Designing a minibinder against a Vibrionaceae cytidine deaminase

Target, cytidine deaminase: MHTKVKDALGALPADIAAAIKPVLEADNFDATLSPEVFAELLSKTQLSDSELRVALLPLAAAYSVAPISNFYVGAIVRGLSGTLYFGANMEFVGTSLAQSVHAEQSAISHAWLKGETGVKDITINYSLVATVASS

Starting binder: SRDDFEKIIELIYKVIQKILKKVPEDWKAHIEIILEDKEITVRLESENGDVKIYIIDRDTLEIISEQ

Computed backbone of the complex, before any changes:
């Protein structure tokens, strides 16, 4: 498990962290959550769909590469299959932030590459400063 | 279809830009965007727990309801 992901897991509420930890520790974890895995997490945490997606945003943000702004933005896209895809911002030293990858673009691209043909919803761990600086 | 993904990215970007003009410059929290056949729902929650909800016509991008 990546060090930043491990740190983000440790900062989650204990019941949520305990529920998601086995999923993150799987050798084949690919920063996606199947509908079946997500339903199990809803049952274990007793959160609403919205509440759980929001609670998981710090795990998506842990994949951020933000050496210019130090704003770590996560996003979670739900594809038409019901699968959730993590995304995070990425910034390129030596370029303007207008040329960065936004977290929601990252998550949408992730879903696309995994074969999704559309998007049901997107959840973004958002800072106005990070979004304006990235545009 | 997969040919529509570029349009979905453009749609999401336009929705985000429209909504950002309605919130304080220093706003910080999370955004949920729910894409349905005819409507887009945008839910904003600030770090203080304040919630704003916008319903947007998917074809015109007109805000048709605000909380």

The site centred on a target strand, Lys120 to Ser127, which paired with the binder's first strand. On one side, the binder's first helix lay against the target's Glu104, Ile108, Trp112 and the loop from Glu116 to Val119. On the other, the binder's strand faced a target helix carrying Ser50, Arg53, Val54 and Leu57.

Nothing here was measured: the structures and all effects on binding came from a model. Each mutant was made from the running best and compared with it. All mutations were in the 67-residue binder, so any residue numbered above 100 belongs to the target.

The first mutant combined p.Ala29Gly and p.Leu35Ile, and the predicted effect was positive. Both positions lay on the binder's pairing strand. Ala29 had only grazed the target, whereas glycine made a backbone hydrogen bond with Tyr126, perhaps extending the pairing. Ile35 kept leucine's contact with Val119 and its backbone bond to Lys120. Both mutations entered the running best.

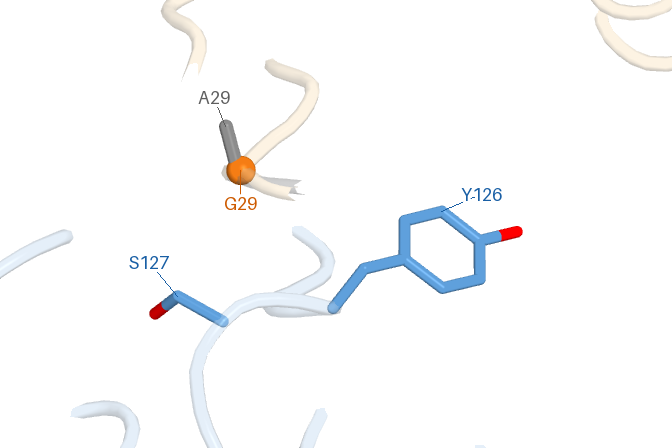
The binder's p.Ala29Gly near Tyr126 and Ser127, with the old side chain gray, the new one orange and target residues blue. Throughout, dashed lines are the polar contacts of just the one model drawn; the discussion ignores those that don't recur across predictions.

With p.Phe5Lys, p.Ile31Tyr and p.Ile35Val, the modelled interaction got weaker. Phe5, on the binder's helix, had nestled among Ile108, Trp112 and the target loop, but lysine reached only Trp112. A flexible, charged chain probably suited this largely nonpolar patch poorly. Tyr31 added packing against Ile124, while the shorter Val35 lost Val119.

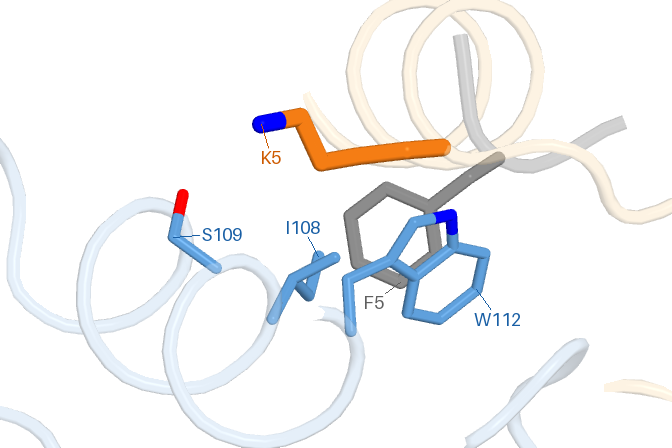
The p.Phe5Lys mutation near the target's Ile108, Ser109 and Trp112, with the old binder laid onto the new pose.

The calculation strongly disfavored p.Ile8Thr, p.Ile9Asn and p.Glu32Ala. The two helix isoleucines had rested on Val119 and Ile108, and their polar replacements only skimmed the surface. Glu32 had made a hydrogen bond to the target's Ser50 and a salt bridge with its Arg53; alanine offered just a contact with the target's Val54. Either the nonpolar or the polar losses could have been responsible.

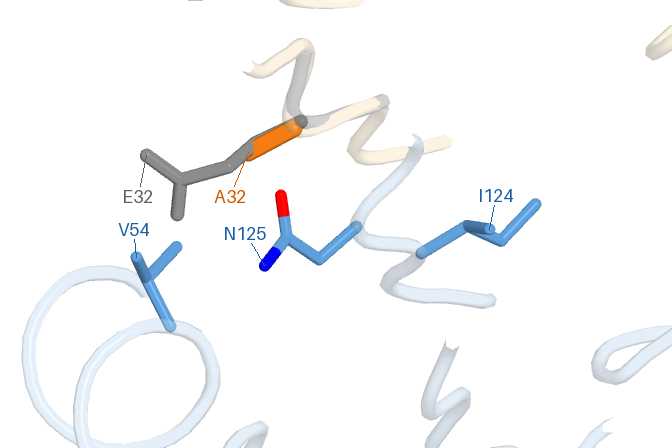
The p.Glu32Ala mutation near the target's Val54, Ile124 and Asn125, with the old binder laid onto the new pose.

Together, p.Arg2Trp and p.Ile35Val were predicted to diminish binding. Near the start of the helix, tryptophan met Trp112, where the running best's arginine had no lasting contact. Val35, one carbon shorter than isoleucine, kept the backbone bond to Lys120 but again fell short of Val119.

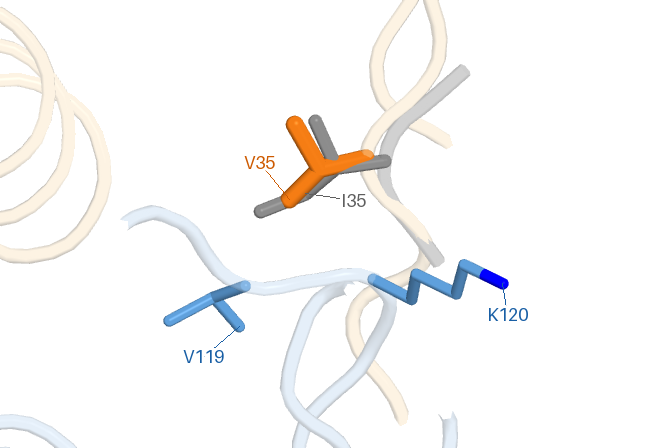
The p.Ile35Val mutation beside the target's Val119 and Lys120.

Three helix mutations, p.Phe5Leu, p.Ile9Val and p.Ile16Thr, had a negative predicted effect. Val9 still reached Ile108, and position 16 was marginal before and after. Leu5, however, retained only Trp112, suggesting that being hydrophobic was not enough without the reach to span the patch.

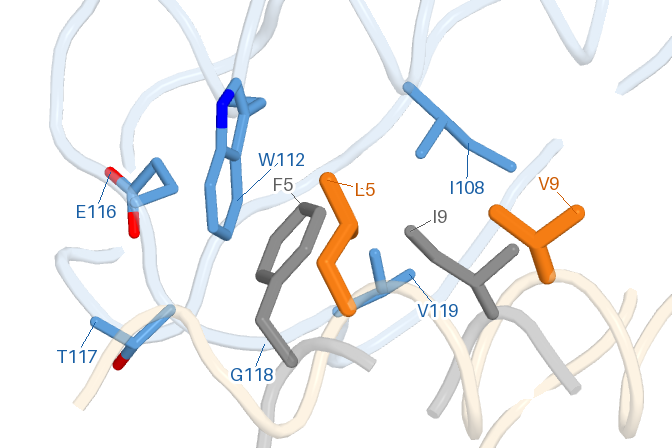
The p.Phe5Leu and p.Ile9Val mutations facing the target's Ile108, Trp112 and loop from Glu116 to Val119.

For p.Ile9Met, p.Ile16Val and p.Gly29Ala, the modelled interaction became much weaker. Met9 added Gln105 to its Ile108 contact, Val16 settled against Tyr126, and Ala29 kept the backbone bond to Tyr126. The binder's Ile12 slipped off Val119, but the contacts did not really explain so large a drop.

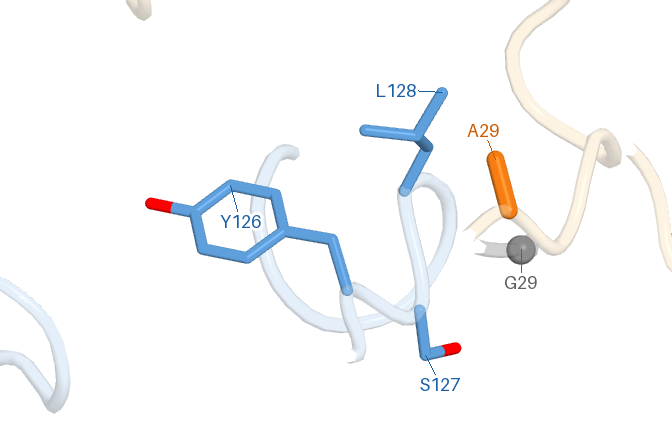
The p.Gly29Ala mutation beside the target's Tyr126, Ser127 and Leu128.

The combination of p.Arg2Leu, p.Ile34Asn and p.Ile35Val was disfavored by the calculation. Leu2 gained Trp112, but Asn34 largely gave up isoleucine's contact with Asp121, and both Val35 and the binder's Phe5 lost Val119. That end of the interface appeared to have loosened.

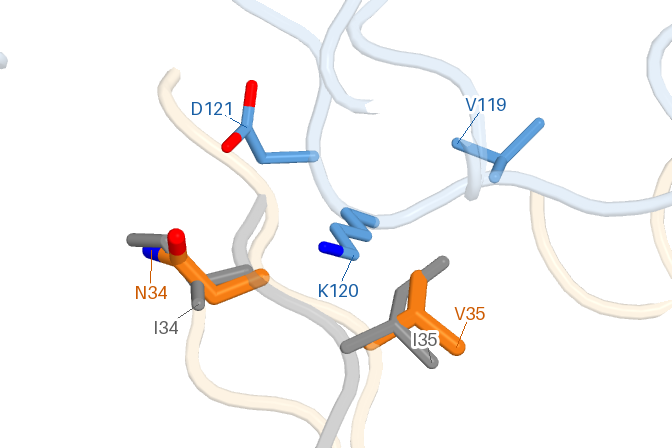
The p.Ile35Val and p.Ile34Asn mutations along the target's Val119, Lys120 and Asp121.

A strongly negative predicted effect followed from p.Ser1Thr, p.Phe5Val and p.His30Trp. Position 1 stayed clear of the target. On the strand, Trp30 kept histidine's contacts and added the target's Leu57. Val5 held only Trp112 and Thr117, making the loss of the phenyl ring a plausible cause.

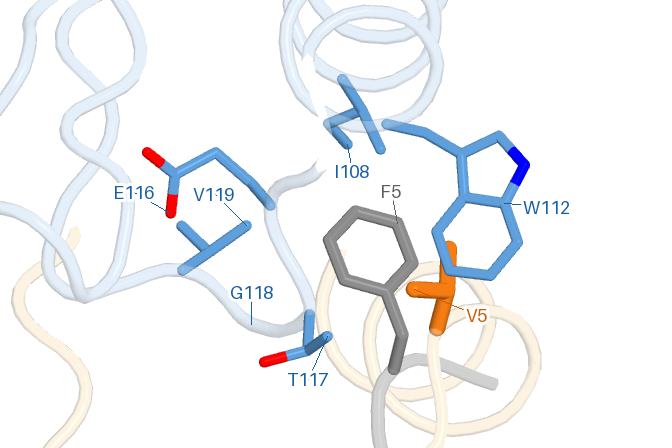
The p.Phe5Val mutation facing the target's Ile108, Trp112 and loop from Glu116 to Val119.

Introducing p.Leu20Met, p.Glu32Arg and p.Ile33Leu was predicted to diminish binding sharply. Met20 reached Tyr126 and Leu128 from the helix, while Leu33 lost isoleucine's side-chain contact with Ile122. Arg32 still bonded to the target's Ser50, but it put a positive charge beside the target's Arg53, probably turning attraction into repulsion.

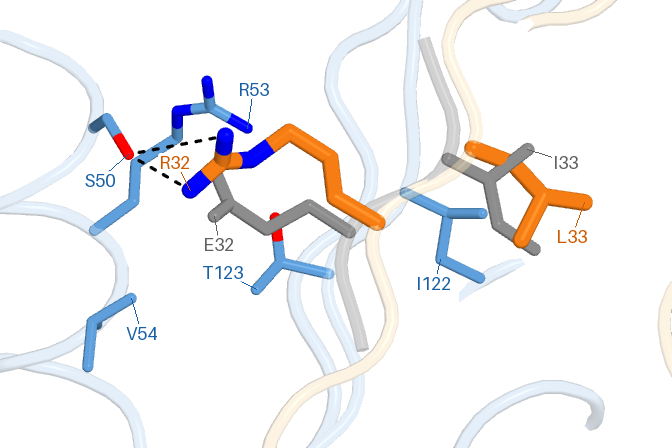
The p.Glu32Arg and p.Ile33Leu mutations near the target's Ser50, Arg53, Ile122 and Thr123.

With p.Arg2Phe, p.Phe5Met and p.Asp59Glu, predicted binding was essentially unchanged. Met5 lost Ile108 and Val119 but kept Trp112 and the stretch from Glu116 to Gly118. Phe2 gained Trp112, and position 59 stayed out of the interface. Methionine's long chain may have partly stood in for the ring, possibly helped by Phe2. The running best stayed as it was.

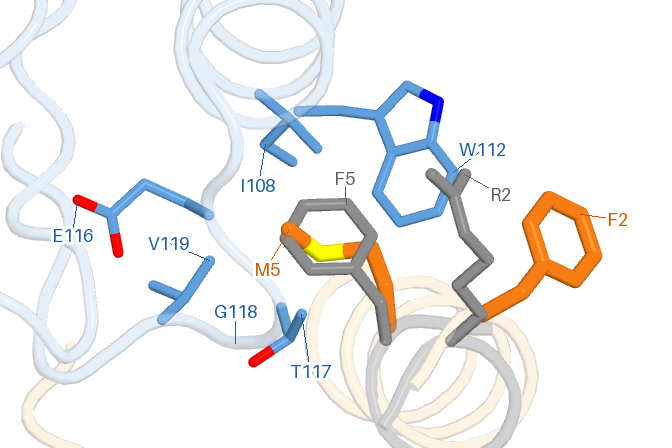
The p.Phe5Met and p.Arg2Phe mutations near the target's Ile108, Trp112 and loop from Glu116 to Val119.

The pair p.Ile16Met and p.Ile31Ser left the modelled interaction about level. Met16 leaned on Glu104, which isoleucine had only brushed. Ser31 lost the packing against Tyr126 but preserved the backbone bond to Ile124. The gain and loss may have cancelled, or both may have been minor. Neither mutation was kept.

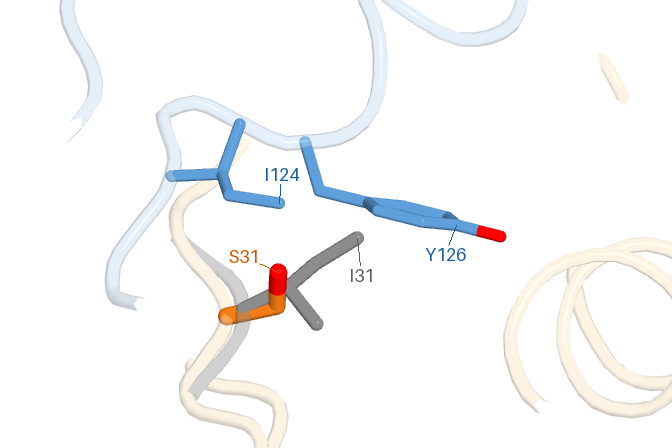
The p.Ile31Ser mutation beside the target's Ile124 and Tyr126.

The set p.Asp4Asn, p.Leu20His and p.His30Ile was predicted to boost binding. Leu20 had hardly reached Tyr126, whereas histidine, with its polar ring, hydrogen-bonded to it and lay against both it and Leu128. Ile30 kept the target's Val54 and traded Asn125 for the target's Leu57, a sensible match of nonpolar side chains. Asn4, like aspartate, only grazed Thr117, and the binder's Ile35 lost Val119. The credit could not be divided, and all three mutations joined the running best.

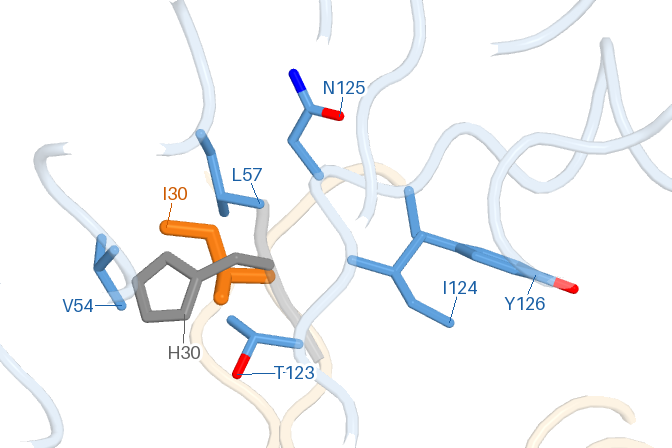
The p.His30Ile mutation near the target's Val54, Leu57 and Asn125.

The modelled interaction weakened with p.Tyr13Gln and p.Ile30Tyr. On the helix, Tyr13 had rested against Glu104, while glutamine merely brushed Gln105. Tyr30 kept the target's Val54 and Leu57 and added Asn125, though the binder's Ile34 lost Asp121. Removing the ring at 13 may have cost more than the ring at 30 supplied.

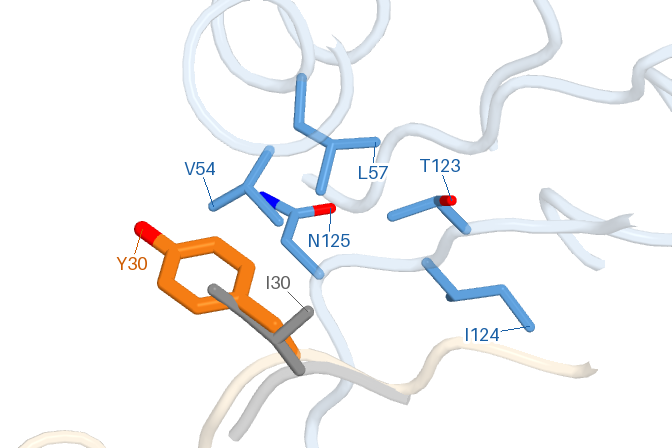
The p.Ile30Tyr mutation near the target's Val54, Leu57 and Asn125.

The mutant carrying p.Arg2Tyr, p.Phe5Val and p.Ile33Glu was heavily disfavored by the calculation. Arg2 by now touched Trp112, but tyrosine took over the whole patch that Phe5 had covered, leaving Val5 with Ile108 alone. The binder shifted, and its His20 lost Tyr126. Glu33 kept the backbone bond to Ile122 without packing against it. Filling the patch from another position apparently could not make up for these disruptions.

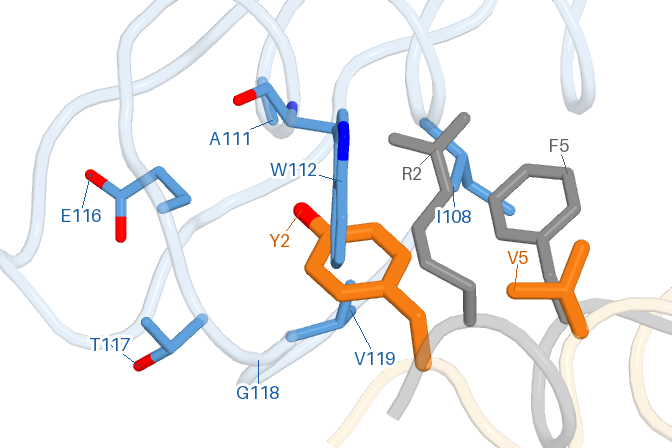
The p.Arg2Tyr and p.Phe5Val mutations near the target's Ile108, Trp112 and Val119, with the old binder laid onto the new pose.

For p.Arg2Lys, p.Glu25Asp and p.Ile31Thr, the predicted effect was markedly negative. Lys2 lost Trp112, and Asp25, in a binder loop, lost a faint contact with Leu128 and Val129. The binder sat differently, with the backbone of Thr31 bonding to Tyr126 instead of Ile124, which suggested a slipped strand pairing. Since serine had been tolerated at 31, polarity there was not a sufficient explanation.

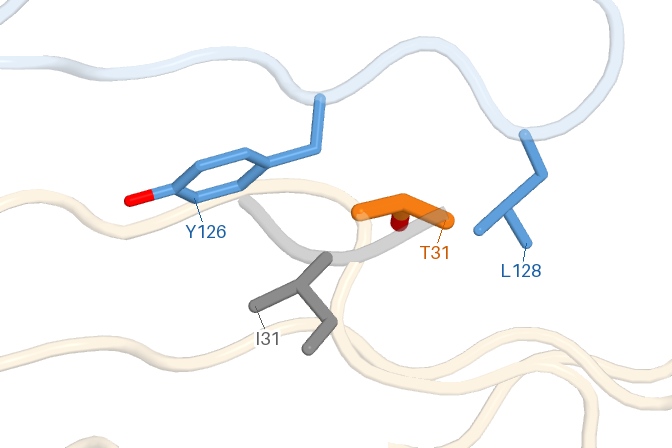
The p.Ile31Thr mutation near the target's Tyr126 and Leu128, with the old binder laid onto the new pose.

Three strand mutations, p.Lys28Ser, p.Glu32Asp and p.Ile33Met, made the modelled interaction stronger. Asp32 kept the bonds to the target's Ser50 and Arg53 and added a hydrogen bond to Thr123, so the shorter acid seemed well placed among these polar groups. Ser28 still touched Ser127, Met33 preserved both kinds of contact with Ile122, and the binder's Ile16 gained Tyr126. None was tested alone, and all three were carried forward.

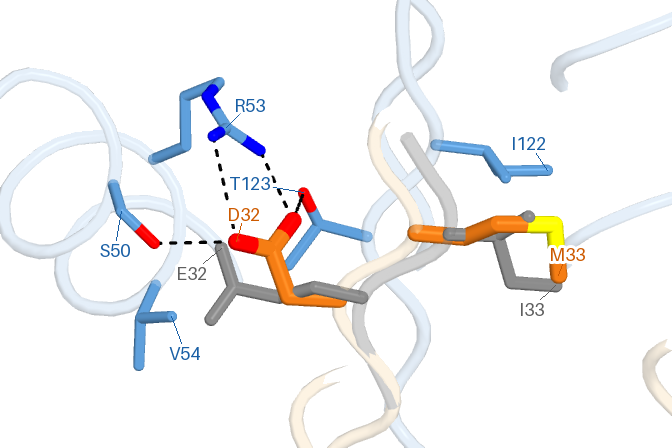
The p.Glu32Asp and p.Ile33Met mutations near the target's Ser50, Arg53, Ile122 and Thr123.

Combining p.Arg2Tyr, p.Phe5His and p.Ile31Phe was predicted to diminish binding greatly. Tyr2 touched only Trp112, as arginine had, and Phe31 moved its packing from Tyr126 to Ile124. His5 also held only Trp112, suggesting that a smaller, more polar ring was a poor substitute for phenylalanine.

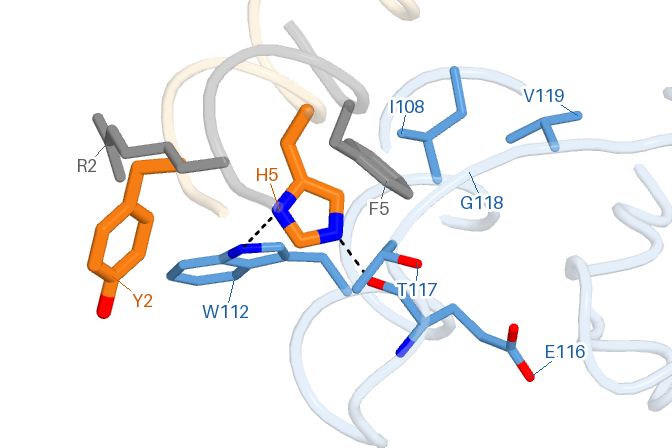
The p.Phe5His and p.Arg2Tyr mutations facing the target's Ile108, Trp112 and loop from Glu116 to Val119.

With p.Asp26Glu, p.Gly29Leu and p.Ile30Val, the modelled interaction got far weaker. Glu26 lost a glancing loop contact with Val129, and the shorter Val30 lost the target's Leu57. Leu29 kept its backbone bond and gained Leu128, but the binder's Ile16 and His20 both came away from Tyr126. The added bulk may have pushed the helix off that ring.

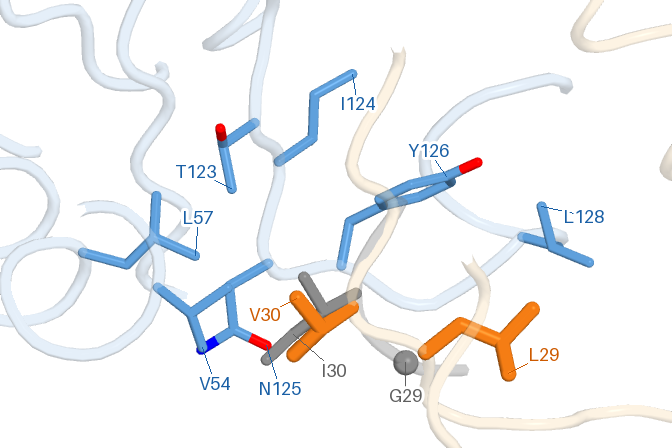
The p.Ile30Val and p.Gly29Leu mutations near the target's Val54, Leu57, Tyr126 and Leu128.

The best design overall carried p.Asp4Asn, p.Leu20His, p.Lys28Ser, p.Ala29Gly, p.His30Ile, p.Glu32Asp, p.Ile33Met and p.Leu35Ile. The calculation favored it far above the starting binder and was confident of its interface.

Its sequence: SRDNFEKIIELIYKVIQKIHKKVPEDWSGIIDMIIEDKEITVRLESENGDVKIYIIDRDTLEIISEQ

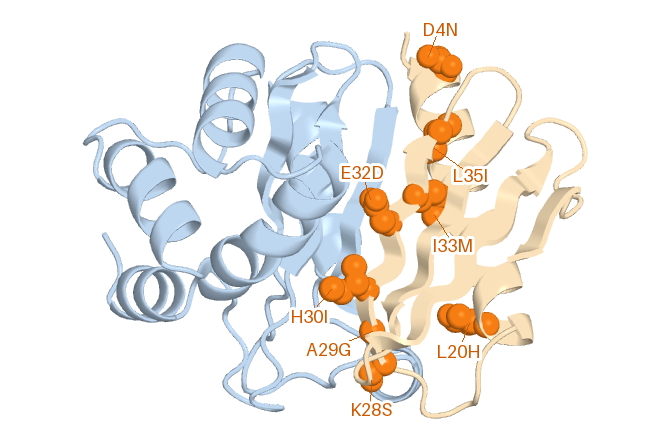
The whole final complex, with the target pale blue, the binder pale orange and side chains that differ from the start as orange spheres.

Because mutations always came in groups, the preferences were inferred from patterns. The predictions favored a binder strand paired with the target's, through backbone bonds from positions 27, 29, 31, 33 and 35 to Leu128, Tyr126, Ile124, Ile122 and Lys120. Along it, they favored glycine at 29, isoleucine at 30 against the target's Val54 and Leu57, an acid at 32 beside the target's Ser50 and Arg53, and a nonpolar chain at 33 that reached Ile122.

On the helix, they favored phenylalanine at 5 across Ile108, Trp112 and the adjoining loop, with methionine the only replacement tolerated. Isoleucines at 8, 9 and 12 covered Val119 and Ile108, while Tyr13 and His20 supplied rings able to hydrogen-bond to Glu104 and Tyr126. The features to avoid, as seen in disfavored mutants, were short or polar residues at 5, polar ones at 8 and 9, anything larger than glycine at 29, loss or reversal of the charge at 32, and valine at 35. Extra contacts were no guarantee of better predicted binding, especially when the pose moved.